Designing a minibinder against an OmpH-like protein from Roseovarius

A long helical surface asks a binder to cover scattered hydrophobic side chains while accommodating the glutamines and charged residues between them. That was the problem posed by this site on an OmpH-like outer membrane protein from Roseovarius. All the structures and binding effects described here were computed, and only experiments could confirm them.

Target sequence: MTYRSLVLASAFAVSLLGATAPQTTVAQEQEAPVKIAVVNIDQVIAQSAAGAALGEKLNAFQEEAQGQVAEQQKYIQDLRQKISDGVNSEDQAQLVNLRKQFEDATVQLRRFSDDKQREAQKIRAEGMQEIQKQFDPVFTAIQEEFNYDLILNKQTGVVLLVGERVDITQMVIDRLQ

Starting minibinder, 71 residues: QDLADFLFQILQFLLNKFVKIVRKSPKNGYVSFYPRFFLIELFFSLIKEAIDEEVNEFKKEVEDDDDSDDD

Here is the predicted structure of the unmutated complex.
Amino acid sequence: MTYRSLVLASAFAVSLLGATAPQTTVAQEQEAPVKIAVVNIDQVIAQSAAGAALGEKLNAFQEEAQGQVAEQQKYIQDLRQKISDGVNSEDQAQLVNLRKQFEDATVQLRRFSDDKQREAQKIRAEGMQEIQKQFDPVFTAIQEEFNYDLILNKQTGVVLLVGERVDITQMVIDRLQ
Amino acid sequence: QDLADFLFQILQFLLNKFVKIVRKSPKNGYVSFYPRFFLIELFFSLIKEAIDEEVNEFKKEVEDDDDSDDD
Repeated sequence: MTYRSLVLASAFAVSLLGATAPQTTVAQEQEAPVKIAVVNIDQVIAQSAAGAALGEKLNAFQEEAQGQVAEQQKYIQDLRQKISDGVNSEDQAQLVNLRKQFEDATVQLRRFSDDKQREAQKIRAEGMQEIQKQFDPVFTAIQEEFNYDLILNKQTGVVLLVGERVDITQMVIDRLQ
Repeated sequence: QDLADFLFQILQFLLNKFVKIVRKSPKNGYVSFYPRFFLIELFFSLIKEAIDEEVNEFKKEVEDDDDSDDD
């Protein structure tokens, strides 16, 4: 479309050779200015339904994981205290049993931590995939409707200043509702 | 022992702080999931380091009690 529009504008300028000055200045029809938008993606995510769902899933995950770690750590600390208190006791069979419980508990907490890291990575991947799935059609529709050539994330260190006219953050938020 | 406990307490404090921030604040639009995911990874990595330190200290105590054999 733009290529044909530019050709037609050039042909229009040439065909107005009988017209004096104005068409030669206007007939040097420039391409439309590059149209750029800036979006604060973190803000859009935070205020989106998909972002809220991810946030709630993370809240539940973090609270559950933190509670389990705190409980298991206390159990390990209590075992170590019992072992320390009983190092000179007459019941050496109990001391051996406590040492085995300690070893088993530390292995268990380490495995729990590994499993939770993998679970968190999955939550991240699936959550971001769902966010992208919901955002892509909105960005496509906005790009087509407003003819944006480039849409940038408002990333600190990359985008230093944003004019109000190019910031479409609120429009993106509104269309995700 | 004391180091492991200190690491757990610091990590619990940091994680609780970020959970509270996320729960309270869509206001500024700057609450990113990157810090939450980073903190979660850090939390479990520090737990594993603290467990390894606890196990090492425990092995030293057992060795001292049993004849100072190296493991």

The binder laid its second helix along the site, with additional contacts from its first. A script chose the substitutions, and each mutant was made from, and compared with, the best design so far, the incumbent.

The first mutant, G29Y with R36L, ranked lower than the start. Binder R36 had rested against target L58 while hydrogen bonding to N59 and Q62. Leucine kept the packing but could not make those bonds, and binder F33 also lost contact with target L54 and L58. Position 29 had no consistent partner as either glycine or tyrosine, although an indirect effect remained possible.

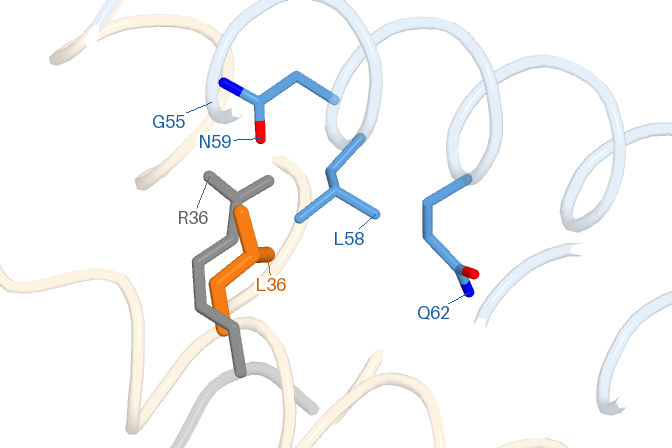
R36L, with the old side chain in gray, the new one in orange, and target G55, L58, N59 and Q62 in blue. Throughout, dashed lines are the polar contacts of just the one model drawn; the text counts only contacts that most of the models share.

Pairing G29Y with E54A made predicted binding far weaker. Binder E54 had formed a salt bridge with target R80 and leaned on F102. Alanine has neither the charge nor the reach for that role, which may help explain why the mutant could not be placed reliably, but neither substitution was tested alone.

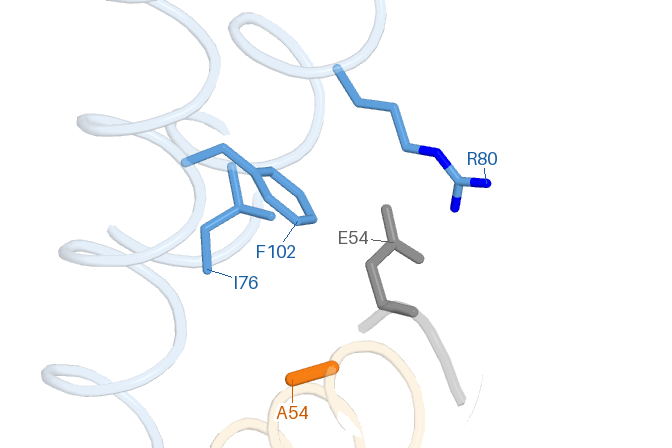
E54A overlaid on the earlier pose, beside target I76, R80 and F102.

F37V with V55H ranked higher and became the incumbent. The smaller valine at 37 kept target L58 and R124 but gave up L54, while histidine at 55 exchanged packing against target T106 for contact with E103, including a hydrogen bond. Elsewhere, binder Y30 reached target I45 and M128, binder R23 gained a salt bridge to target E56, and binder F33 left target I45, G51 and G55. The benefit could have come from the repacking, the new polar contacts or both.

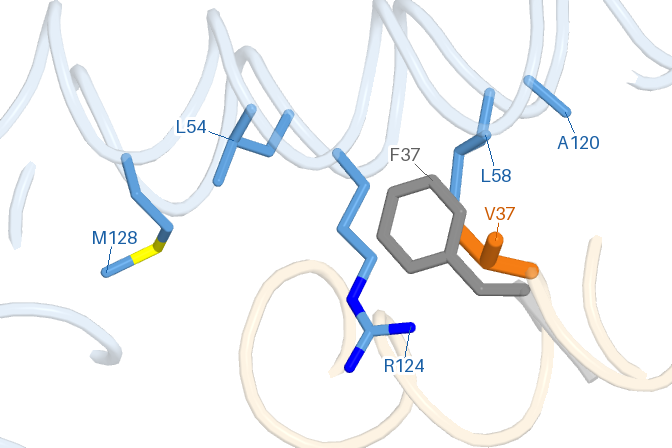
F37V among target L54, L58, A120, R124 and M128.

On that background, K27V with I47Y ranked far lower. Binder K27 had touched target A46, and binder I47 had sat against target V69 and L109. A bulky, polar-tipped tyrosine may fit that aliphatic patch poorly, though there was no dependable model of the complex to check.

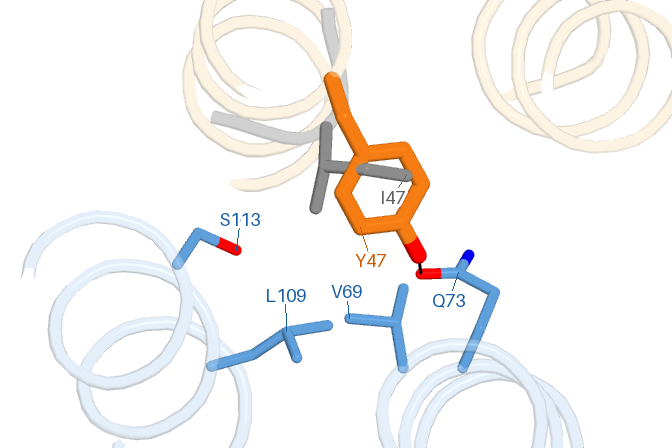
I47Y near target V69, Q73, L109 and S113.

For N16M with F44A, predicted binding was also far weaker, and no clear binding mode emerged. Binder F44 had been surrounded by target A65, V69, F112, S113, K116 and Q117, a space that alanine would presumably leave largely empty. Methionine also removed the amide through which binder N16 had hydrogen bonded to target Q66.

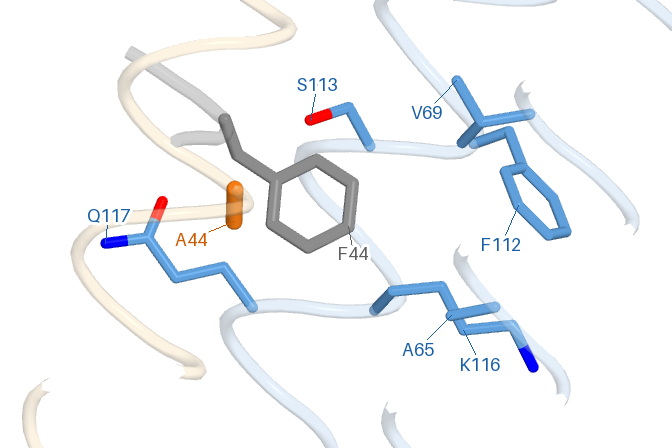
F44A among target A65, V69, F112, S113, K116 and Q117.

V37T with K48L ranked far below the incumbent, with its placement uncertain. Threonine introduced a hydroxyl where binder V37 had packed against target L58 and R124. Binder K48 had used both its parts, the hydrocarbon stem lying along target R110 and S113 and the amine engaging D114 and Q117. Leucine could at best imitate the stem.

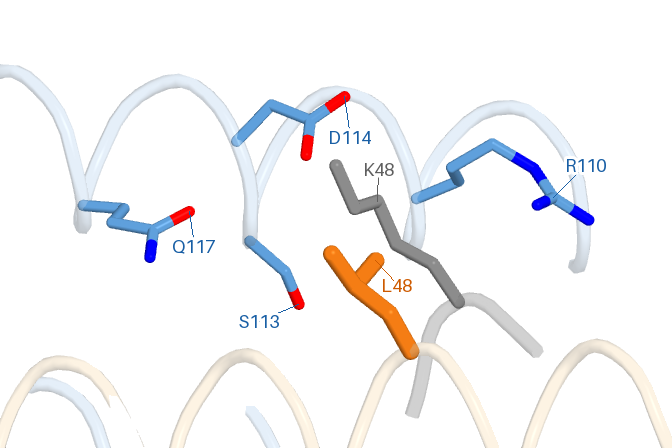
K48L beside target R110, S113, D114 and Q117.

R23V with P26K left predicted binding essentially unchanged, so the incumbent stayed. Binder R23 had formed salt bridges with target E56 and E63, whereas binder P26 had only grazed target A46 and A52. Neither replacement found a steady partner. The binder shifted, losing contacts through L15 and V19 while its L3 and A4 reached target T106, Q73 and Q77, perhaps enough to compensate.

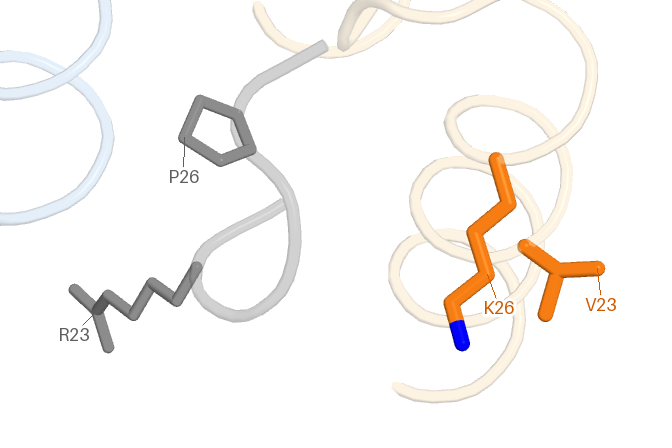
R23V and P26K with the old binder overlaid on the new pose and no target residue close enough to draw.

The mutant carrying F44H and F58G ranked far lower and had no trustworthy pose. Histidine kept a ring at 44, but a smaller, more polar one that may suit target V69 and F112 less well. Glycine at 58 removed the side chain that had lain against target R99 and F102, and could also have loosened the helix.

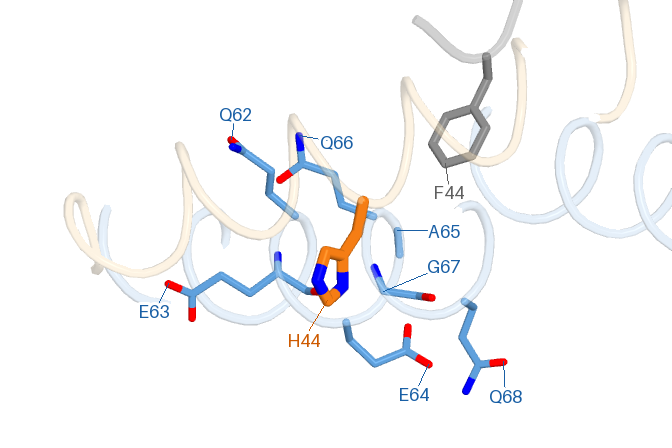
F44H overlaid on the earlier pose, with target residues Q62 through Q68.

Combining F44A with S45A gave far weaker predicted binding. Along with the phenyl ring went the hydroxyl that had hydrogen bonded to target Q117, and the binder's position became uncertain. Every mutant lacking F44 had fared badly, suggesting a need for its hydrophobic bulk, although each carried another substitution.

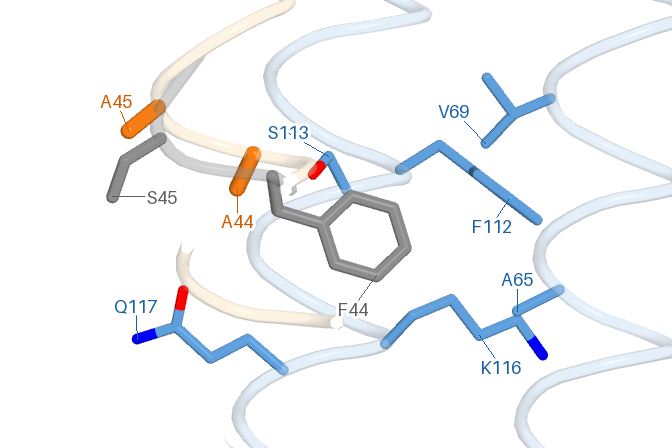
F44A and S45A with target A65, V69, F112, S113, K116 and Q117.

K48R with D52L ranked far lower. In the incumbent, binder K48 and D52 had formed complementary salt bridges with target D114 and R110, respectively. Arginine preserved the positive charge in a different shape, while leucine removed the negative one. Disruption of this pairing was a plausible cause, but no reliable complex was available to confirm it.

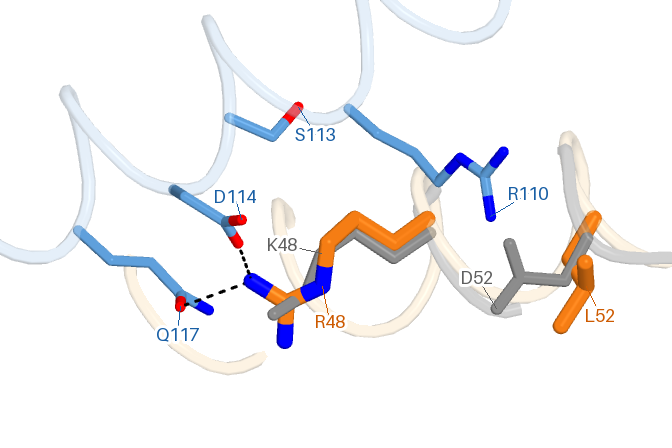
K48R and D52L beside target R110, S113, D114 and Q117.

With E41D and E57G, predicted binding was far weaker and the pose unresolved. Binder E41 had hydrogen bonded to target Q121 and, through its backbone, to Q117, while binder E57 had only brushed target R80. Aspartate's shorter reach may have mattered, as may the lower helix propensity of both replacements.

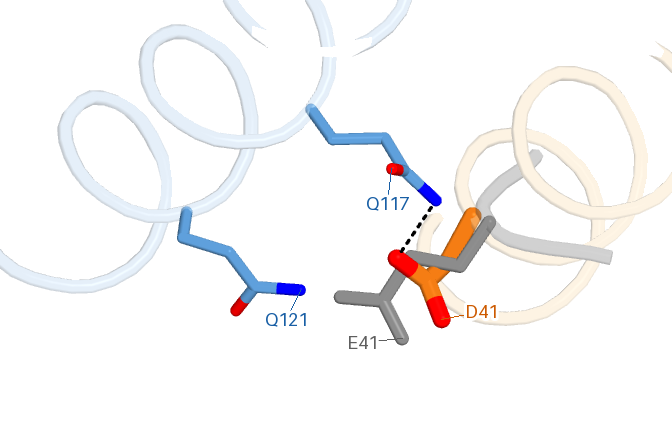
E41D next to target Q117 and Q121.

Y34Q with E61W ranked far lower as well, and yielded no convincing arrangement on the target. Glutamine removed the ring that had rested on target R124, and tryptophan replaced the carboxylate paired with target R80. Either arginine might therefore have lost a useful partner.

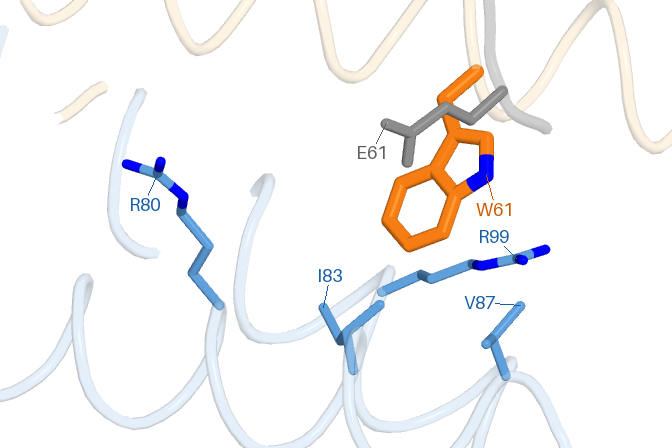
E61W near target R80, I83, V87 and R99.

In the first helix, Q12R with L15H made predicted binding far weaker. Binder Q12 had scarcely reached target Q66, whereas binder L15 had packed against target Q62 and made a backbone hydrogen bond to it. These modest contacts did not readily explain why the whole binder lost a well-defined position.

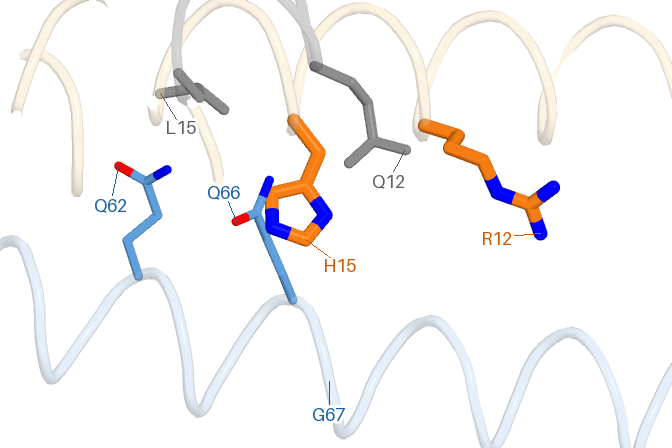
L15H and Q12R overlaid on the earlier pose, near target Q62, Q66 and G67.

L15F with R36Y ranked far lower. Phenylalanine still touched target Q62, but the backbone hydrogen bond was gone. Tyrosine lay against target G55, L58 and N59 without reproducing arginine's hydrogen bonds to N59, Q62 and the G55 backbone. Binder R23 and Y30 also lost polar contacts to target E63 and D42, respectively, and new packing nearby apparently did not make up the difference.

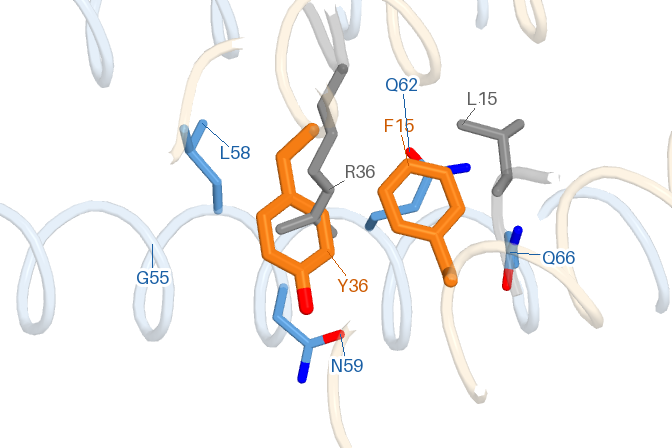
R36Y and L15F with target G55, L58, N59, Q62 and Q66.

Predicted binding was far weaker for R36Q with D65E. Glutamate at 65 preserved the salt bridge to target R99. Glutamine at 36 kept target L58 and the hydrogen bond to N59, but not those to Q62 or the G55 backbone. The binder shifted, and its L15 and V19 lost contacts, suggesting that polarity at 36 may be insufficient without arginine's reach and multiple donors.

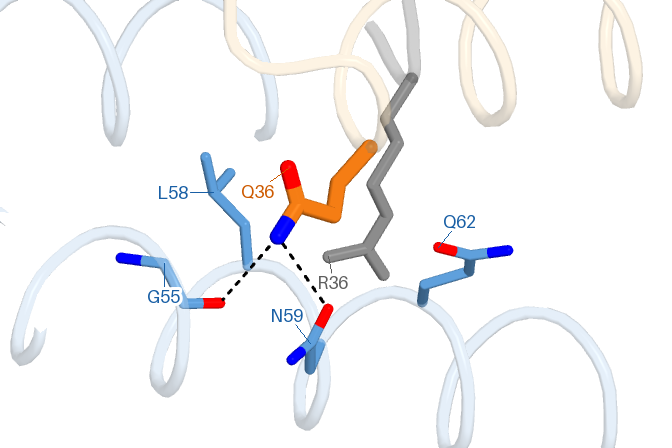
R36Q beside target G55, L58, N59 and Q62.

F43Y with F58I ranked higher, and both substitutions were carried forward. Tyrosine kept the packing against target Q66 and V69, while isoleucine withdrew from target R99 and only skimmed F102. Binder H55 gained a hydrogen bond to target T106 but stopped packing against E103, and binder R23 and Y30 lost target E56 and M128, respectively. These mixed changes offered no clear explanation for the improvement.

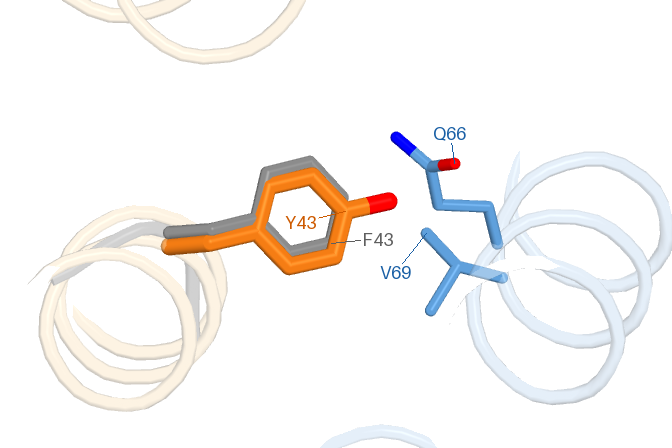
F43Y next to target Q66 and V69.

Against this new incumbent, F33P with R36I ranked far lower. Binder F33 had contacted target L54, L58, I123 and R124, whereas proline reached only I45 and L54 and may have strained the helix. Isoleucine packed against target G55 and L58 but, like the other replacements at 36, could not recreate arginine's hydrogen-bond network. Binder L15 and N16 lost their hydrogen bonds too.

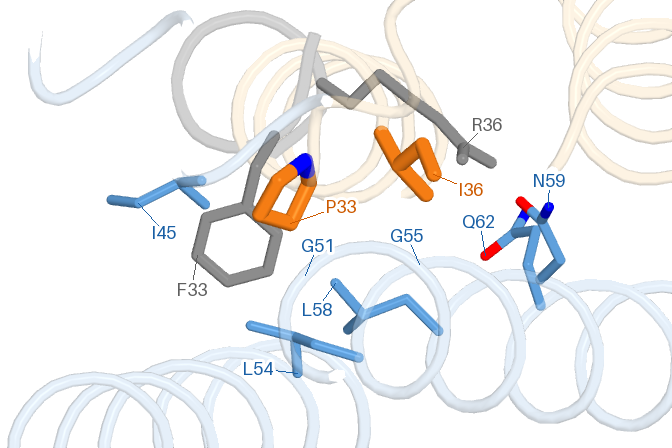
F33P and R36I among target I45, G51, L54, G55, L58, N59 and Q62.

The best design thus carried F37V, F43Y, V55H and F58I. It ranked far higher than the start, and its interface was predicted with confidence.

Final sequence: QDLADFLFQILQFLLNKFVKIVRKSPKNGYVSFYPRVFLIELYFSLIKEAIDEEHNEIKKEVEDDDDSDDD

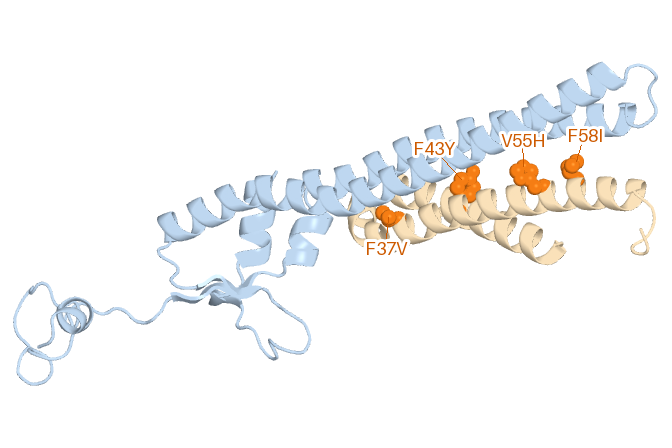
The final complex, with the target in pale blue, the binder in pale orange and side chains that differ from the start as orange spheres.

Overall, the predictions favored a continuous helix with a hydrophobic stripe bordered by well-matched polar groups. Binder F33 and V37 covered the region around target L58 and R124, binder F44 supplied a large nonpolar ring near target V69 and F112, and binder I47 and I51 provided aliphatic packing against target L109. The preferred polar pattern was arginine at 36 for target G55, N59 and Q62, lysine at 48 for target D114 and Q117, and acids at 52 and 54 for target R110 and R80.

There was room for smaller side chains at binder positions 37 and 58 and for polar rings at 43 and 55, and the salt bridges from 23 appeared dispensable. Since substitutions came in pairs, these preferences remained inferences. Within that limit, the predictions favored keeping binder R36 and F44, and avoiding tyrosine at 47, uncharged replacements at 48, 52 and 54, and new glycines or prolines in the stretch from 33 to 58.